Our target is the UPF0235 protein A3H29_11520 from an unclassified Acidobacteriota bacterium, and our binder is a helical miniprotein of 94 residues. Every structure and every effect on binding we discuss comes from computation, with no experiment behind it.

Here is the target: MLADPAAEMIAPAPGGVLLAVRIVPRAGRSGVAGIRDGALLVRVNAPPVEGAANAELIEVLARLLDVPKRAVTIVAGERSRLKRVRVEGMTVEDVNAKCRMPNAQ

And here is the starting binder: SKEEEVKELVREVDKYWDRIYDLFQELAELQAAGSSGEIREEIERVRAEIRYALSRVEALIRRLSRLAPEDREEIELLKEEMEAYKEELRRRAQ

Computed backbone of the complex, before any changes:
């Protein structure tokens, strides 16, 4: 099931949260670009194809959220620009704080 | 209102972005599947759909630039995204 654009950006889930993400491929720099239409907008350098873009997205999110890469799993939208990502070991509040300050330490 | 019009235009661009991304997945799969005449014809149809969608996005970005020139950061992000997809389409010409 593909991610629903109307779903909340950050939702609680067993053991963590679900996060709605849209990627911007081939951006020349990686990182969070902001929040748009209920999704976290994430730049990746990778081309707009499943494997490379997904791998880099996991790396960017793990770095943003200060968690190991294995804690970050794409659970829906592997082939889609809009993705649902599970992040283990964090609360909605934890993730919300990190996402609202994309350039903070 | 102007703010509502901007949001609707950006939402429309995002719909094209979502479609273009799906089309690139299709293109990658076709290019990996081989080089039969049927596959080549499908590749050309998918590439044409990407070009059309990109031309629609370009027009929408121009409308945004006229409607809300003060939203420079958002407009530049959309332009960067458009140029990135154009570059990727060129790369996948073989």
């Amino acid at each position: 099931m593909l991610a629903d654009p109307a779903a909340e950006m950050i939702a609680p889930a067993p053991g963590g949260v679900l996060l709605a993400v849209r990627i911007v491929p081939r951006a020349g720099r990686s990182g969070v670009a902001g929040i748009r239409d209920g999704a976290l907008l994430v730049r990746v350098n990778a081309p707009p194809v499943e494997g490379a873009a997904n791998a880099e997205l996991i790396e960017v999110l793990a770095r943003l959220l200060d968690v190991p890469k294995r804690a970050v799993t794409i659970v829906a939208g592997e082939r889609s620009r809009l993705k649902r990502v599970r992040v283990e070991g964090m609360t909605v509040e934890d993730v919300n704080a990190k996402c609202r300050m994309p350039n903070a330490q | 209102s102007k703010e509502e019009e901007v949001k609707e235009l950006v939402r429309e661009v995002d719909k094209y972005w979502d479609r273009i991304y799906d089309l690139f997945q299709e293109l990658a799969e076709l290019q990996a599947a081989g080089s039969s005449g049927e596959i080549r014809e499908e590749i050309e149809r998918v590439r044409a759909e990407i070009r059309y969608a990109l031309s629609r996005v370009e027009a929408l970005i121009r409308r945004l630039s006229r409607l809300a020139p003060e939203d420079r950061e958002e407009i530049e992000l959309l332009k960067e995204e458009m140029e990135a997809y154009k570059e990727e389409l060129r790369r996948r010409a073989q």

The binder lays helices 1 and 3 across an arginine-rich patch of strands and loops. On helix 1, D14, D18 and E29 form salt bridges with target arginines, while Y21 lies among the target's P25, P48 and neighboring residues. On helix 3, E81 pairs with target R81, Y85 rests on those same prolines, and the far end runs past target R26. We compare each mutant with the current lead, initially this design.

## Mutant 1: Y21F

Binder Y21 packs against target I23, P25, P48, R79, S80 and R81. The binder with Y21F is predicted to underperform the current lead. Phenylalanine keeps all those neighbors, so the contacts don't explain the loss, though the hydroxyl may suit this partly polar site.

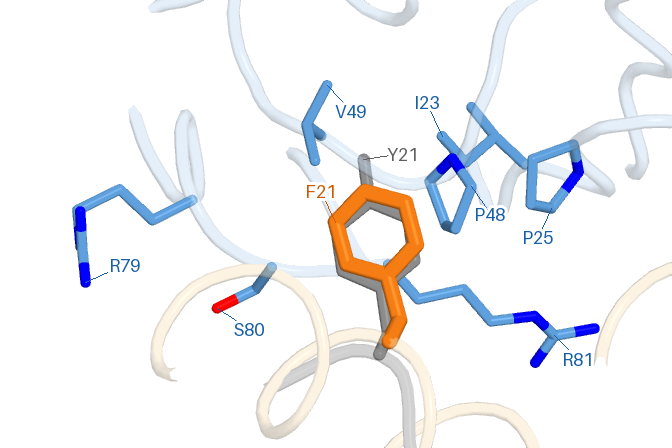
Y21F beside target P25, P48 and R79 to R81, with the old side chain gray, the new one orange and target residues blue. These views use one predicted model apiece and draw its polar contacts as dashes; the discussion ignores those that don't recur across predictions.

## Mutant 2: V10I

Binder V10 leans on target R36. The V10I mutant should bind about as well as the current lead. Isoleucine makes the same contact, and binder D14 picks up a salt bridge with target R22, but neither seems to add much. We keep valine.

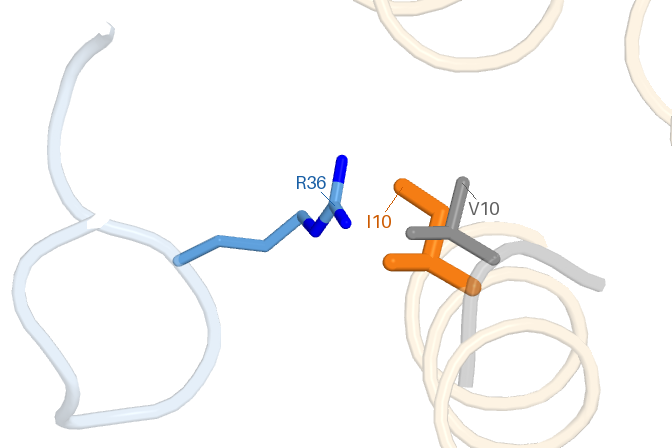
V10I next to target R36.

## Mutant 3: E74R+L77M

Binder E74 grazes target R36, while L77 brushes A33, R36, L41 and R43. With E74R+L77M in place, predicted binding stays about level. R74 finds no lasting partner and M77 remains loosely engaged, suggesting that both sit at the margin here.

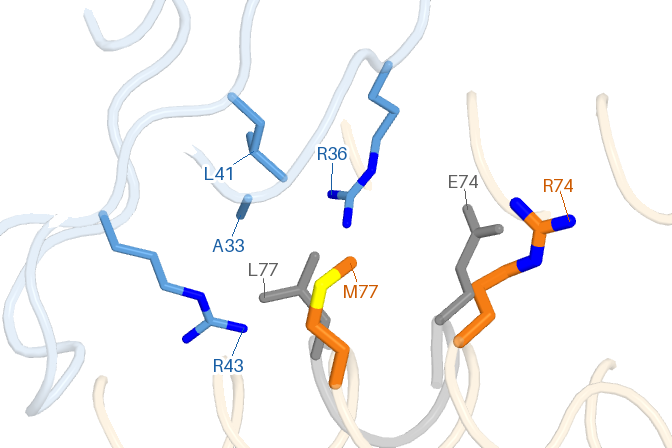
E74R and L77M with target A33, R36, L41 and R43.

## Mutant 4: Q25M+L78Y

Binder Q25 hydrogen bonds to the backbone of target P48 and E50 and packs against V49 and R79; L78 hardly reaches target R36. Next to the current lead, the Q25M+L78Y variant is predicted to bind worse. Y78 now rests on R36, and M25 keeps the packing but loses the hydrogen bonds. That loss is a plausible cause, although we cannot separate the two mutations.

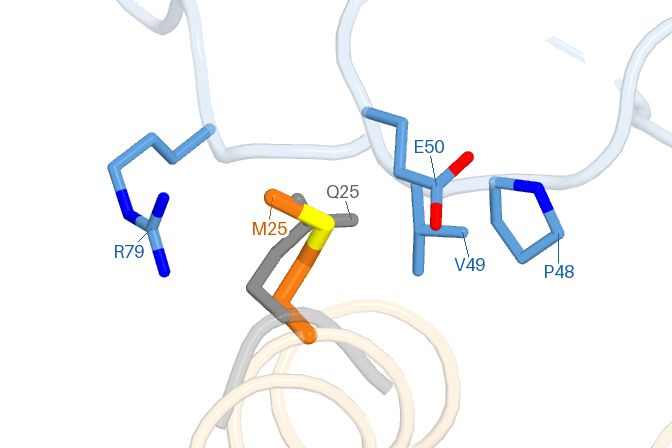
Q25M beside target P48, V49, E50 and R79.

## Mutant 5: A84G

Binder A84 sits against target R26. The binder with A84G is predicted to outbind the current lead, and takes its place. Glycine only skims target P25 and R26, but binder L77 now packs on target A33, and binder E80 forms a salt bridge with target R43. Glycine usually costs a helix stability, yet removing the methyl group may let this one settle closer.

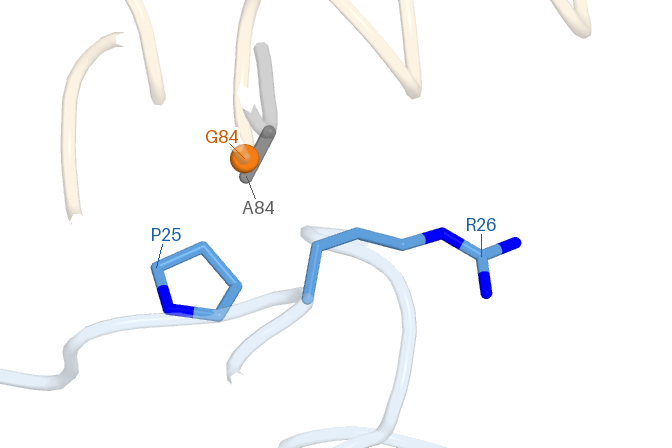
A84G beside target P25 and R26.

## Mutant 6: E73Y

Binder E73 has no lasting contact with the target. The E73Y mutant should bind much as the current lead does. Tyrosine reaches the backbone of target A33 with a hydrogen bond, which may gain little over bonding to water. We leave it behind.

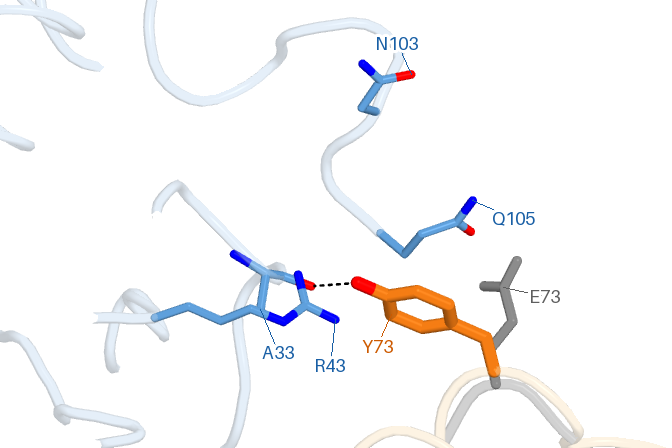
E73Y with target A33, R43, N103 and Q105.

## Mutant 7: E29D+R91E

Binder E29 pairs with target R79, while binder R91 lies against target R26, positive beside positive. With E29D+R91E in place, predicted binding rises, and we carry both forward. D29 preserves the bridge to R79, E91 forms one with R26, and binder E87 and E88 pack against R26 too. Relief of the repulsion is the likely reason, but D29 could contribute.

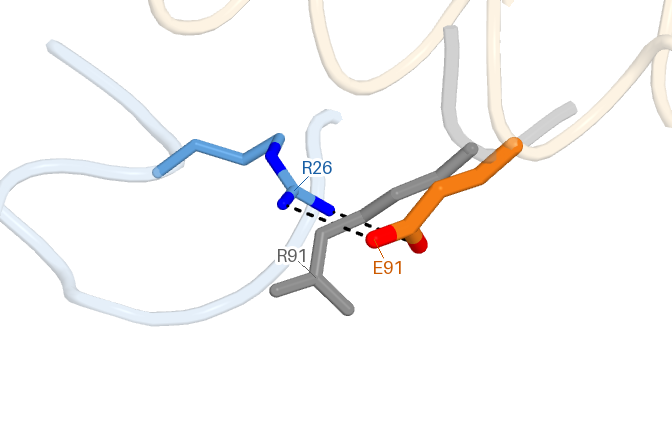
R91E next to target R26.

## Mutant 8: E81K

Binder E81 packs on target V24 and forms a salt bridge with target R81. Next to the current lead, the E81K variant is predicted to bind far worse. The model cannot place this binder reliably, so we have no new contacts to read. Presumably a positive charge is unwelcome so close to R81.

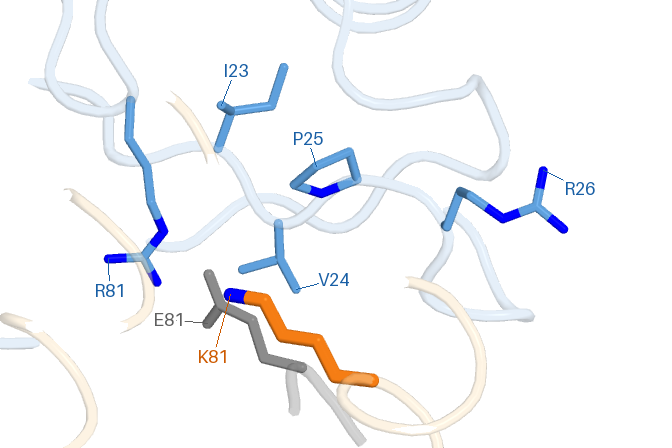
E81K with target V24, P25, R26 and R81.

## Mutant 9: E91L

Binder E91 holds its salt bridge with target R26. The binder with E91L is predicted to roughly match the current lead, so glutamate stays. Leucine scarcely meets R26, and binder E87 stops packing there. The bridge looks dispensable, which suggests that shedding the original arginine matters more than gaining an acid.

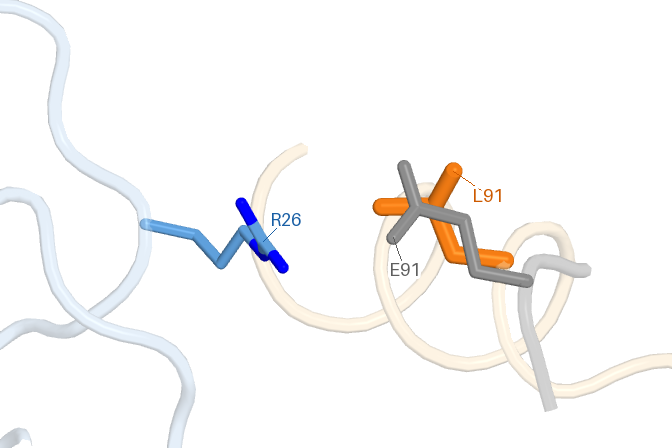
E91L next to target R26.

## Mutant 10: W17F

Binder W17 lies against target R81. The W17F mutant should bind more avidly than the current lead, and we adopt it. Phenylalanine keeps that packing, and binder D14 gains a backbone hydrogen bond with R81. The smaller ring perhaps gives this arginine room to settle among the binder's acids.

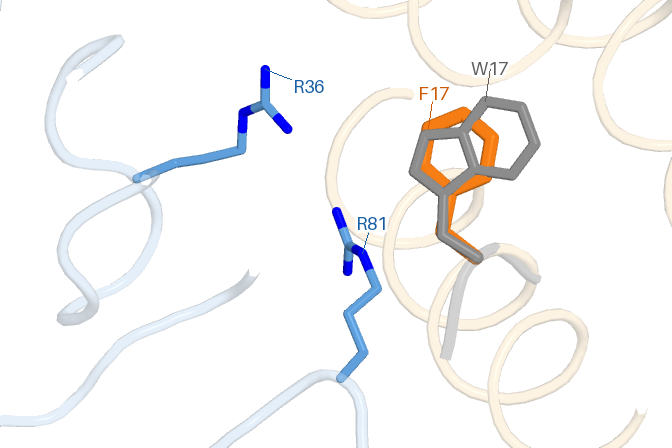
W17F with target R36 and R81.

## Mutant 11: E73L

We return to binder E73, still without a steady partner. With E73L in place, predicted binding stays about level. Leucine finds no partner either, and together with the tyrosine result, that suggests this position has little influence.

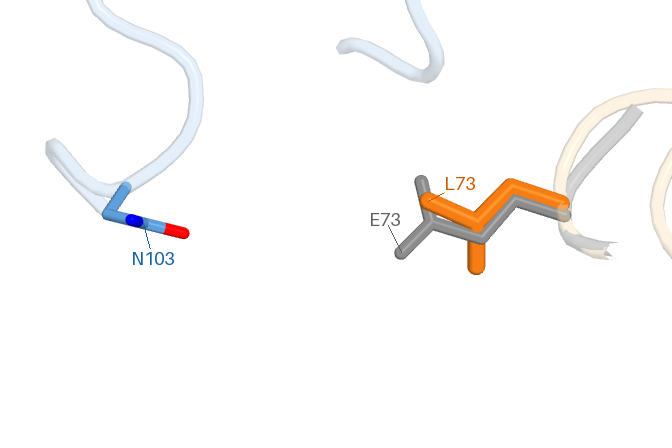
E73L with target N103.

## Mutant 12: E74M

In the current lead, binder E74 forms a salt bridge with target R36. Next to that design, the E74M variant is predicted to bind about equally well. Methionine loses touch with the target, and binder D14 drops its backbone hydrogen bond with target R81. Neither contact seems essential, so that hydrogen bond alone is unlikely to explain W17F.

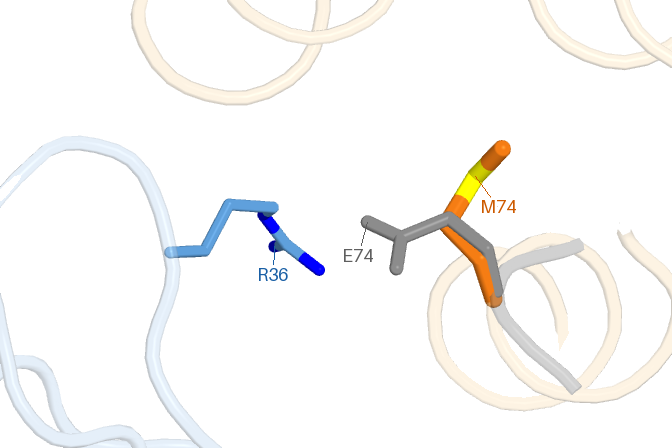
E74M with target R36.

## Mutant 13: D14L+L77H

Binder D14 pairs with target R36 and R81 and shares that backbone hydrogen bond; L77 packs on target A33. The binder with D14L+L77H is predicted to underperform the current lead by a wide margin. L14 merely rests on R36, and H77 brushes target R36 and R43. Binder Q25 gains a backbone hydrogen bond with target R79, but binder V10, A28 and E80 all lose packing. Removing an acid from between arginines probably hurts, though histidine may share the blame.

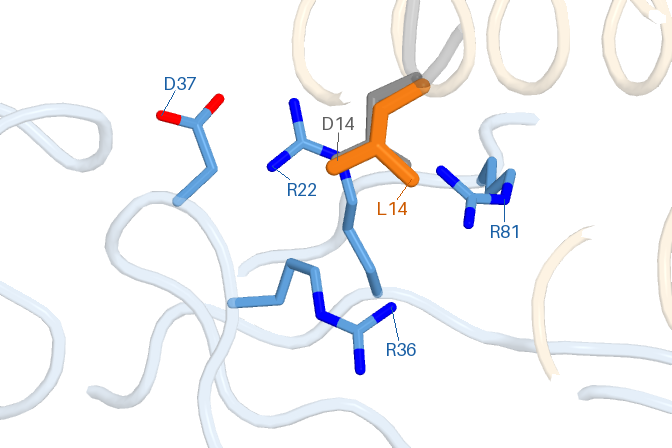
D14L among target R22, R36, D37 and R81.

## Mutant 14: D29E+E81I

Binder D29 pairs with target R79, and E81 bridges to target R81 while packing on V24 and P25. The D29E+E81I mutant should bind less avidly than the current lead. E29 keeps its salt bridge, whereas I81 retains only V24, and binder L77 and E80 lose their packing. This fits a need for an acid at binder position 81, although D29E is not tested alone.

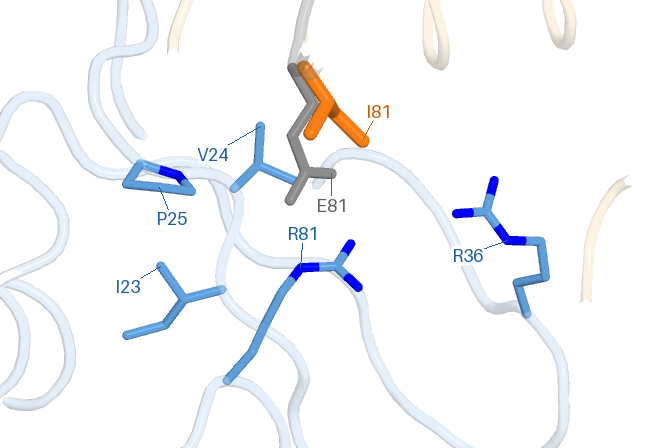
E81I with target V24, P25 and R81.

## Mutant 15: D14W+Y85F

Binder D14 sits between target R36 and R81, and Y85 lies on target P25 and P48. With D14W+Y85F in place, predicted binding falls sharply. F85 keeps both prolines, while W14 spreads over target R22, R36 and D37 without replacing the salt bridges. Both mutants lacking D14 fare badly, which points to the aspartate. Still, neither isolates it, and Y21F warns us that a missing hydroxyl can matter.

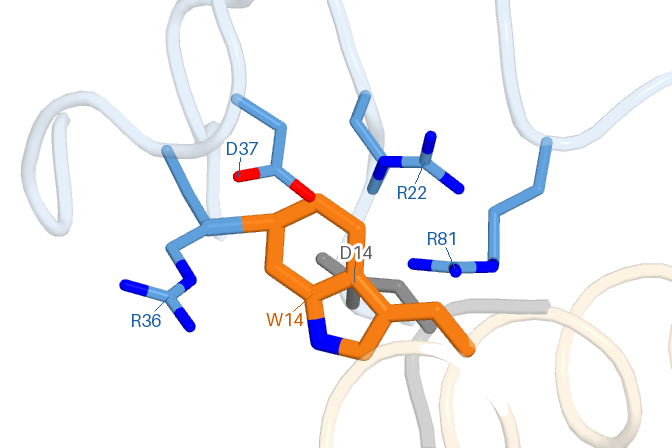
D14W among target R22, R36, D37 and R81.

## Mutant 16: A28W+E74Y

Binder A28 touches target V49, and E74 pairs with target R36. Next to the current lead, the A28W+E74Y variant is predicted to bind worse. W28 still meets only V49, and Y74 trades the salt bridge for packing on R36. Since position 74 tolerates methionine, the bulky tryptophan is the likelier cause, though the tyrosine remains a suspect.

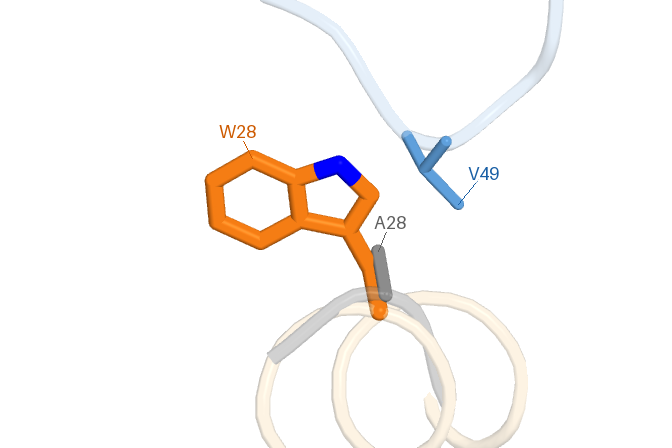
A28W next to target V49.

## Mutant 17: E87S

Binder E87 packs against target R26 and forms a salt bridge with it. The binder with E87S is predicted to roughly match the current lead, which we keep. Serine hardly reaches R26, binder E88 stops packing there, and binder D14 loses its backbone hydrogen bond. The neighboring glutamates probably supply enough negative charge.

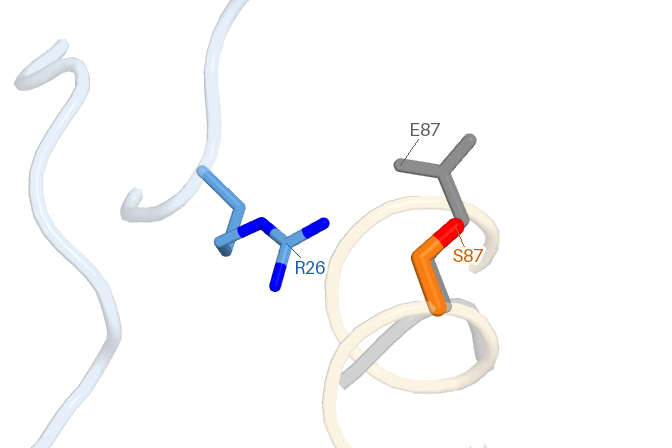
E87S next to target R26.

## What this target wants

The best design carries W17F+E29D+A84G+R91E and is predicted to bind far better than the start, with a confidently modelled interface.

Here is its sequence: SKEEEVKELVREVDKYFDRIYDLFQELADLQAAGSSGEIREEIERVRAEIRYALSRVEALIRRLSRLAPEDREEIELLKEEMEGYKEELRERAQ

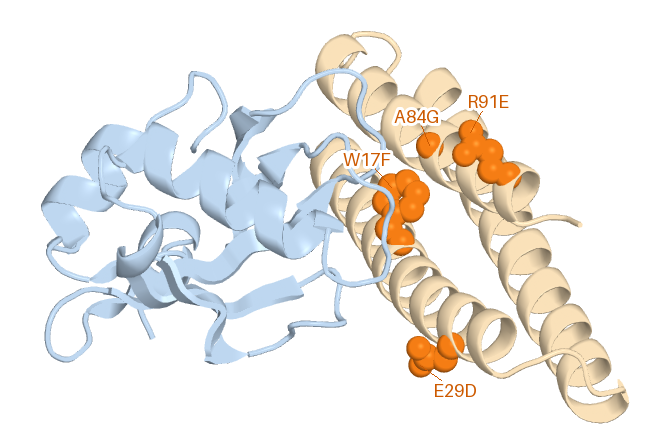
The final complex, with the target pale blue, the binder pale orange and side chains that differ from the start as orange spheres.

The predictions favor a binder that answers the target's arginines with acids. Binder D14 and E81, both paired with target R81, appear to carry the interface, accompanied by D18 and by D29 facing target R79. Around target R26, they favor an acidic stretch at binder positions 87, 88 and 91, where E87 or E91 can individually be spared.

For shape, they favor phenylalanine over tryptophan at binder position 17, tyrosine at 21 against the target's prolines, and glycine at 84. More tentatively, they favor keeping Q25 for its hydrogen bonding, Y85 on the prolines and a small residue at 28. Positions 10, 73 and 74 offer little gain with the residues tried.

Above all, the predictions argue against a positive charge at binder position 81, and probably at 91, and against trading the central acids for hydrophobic side chains.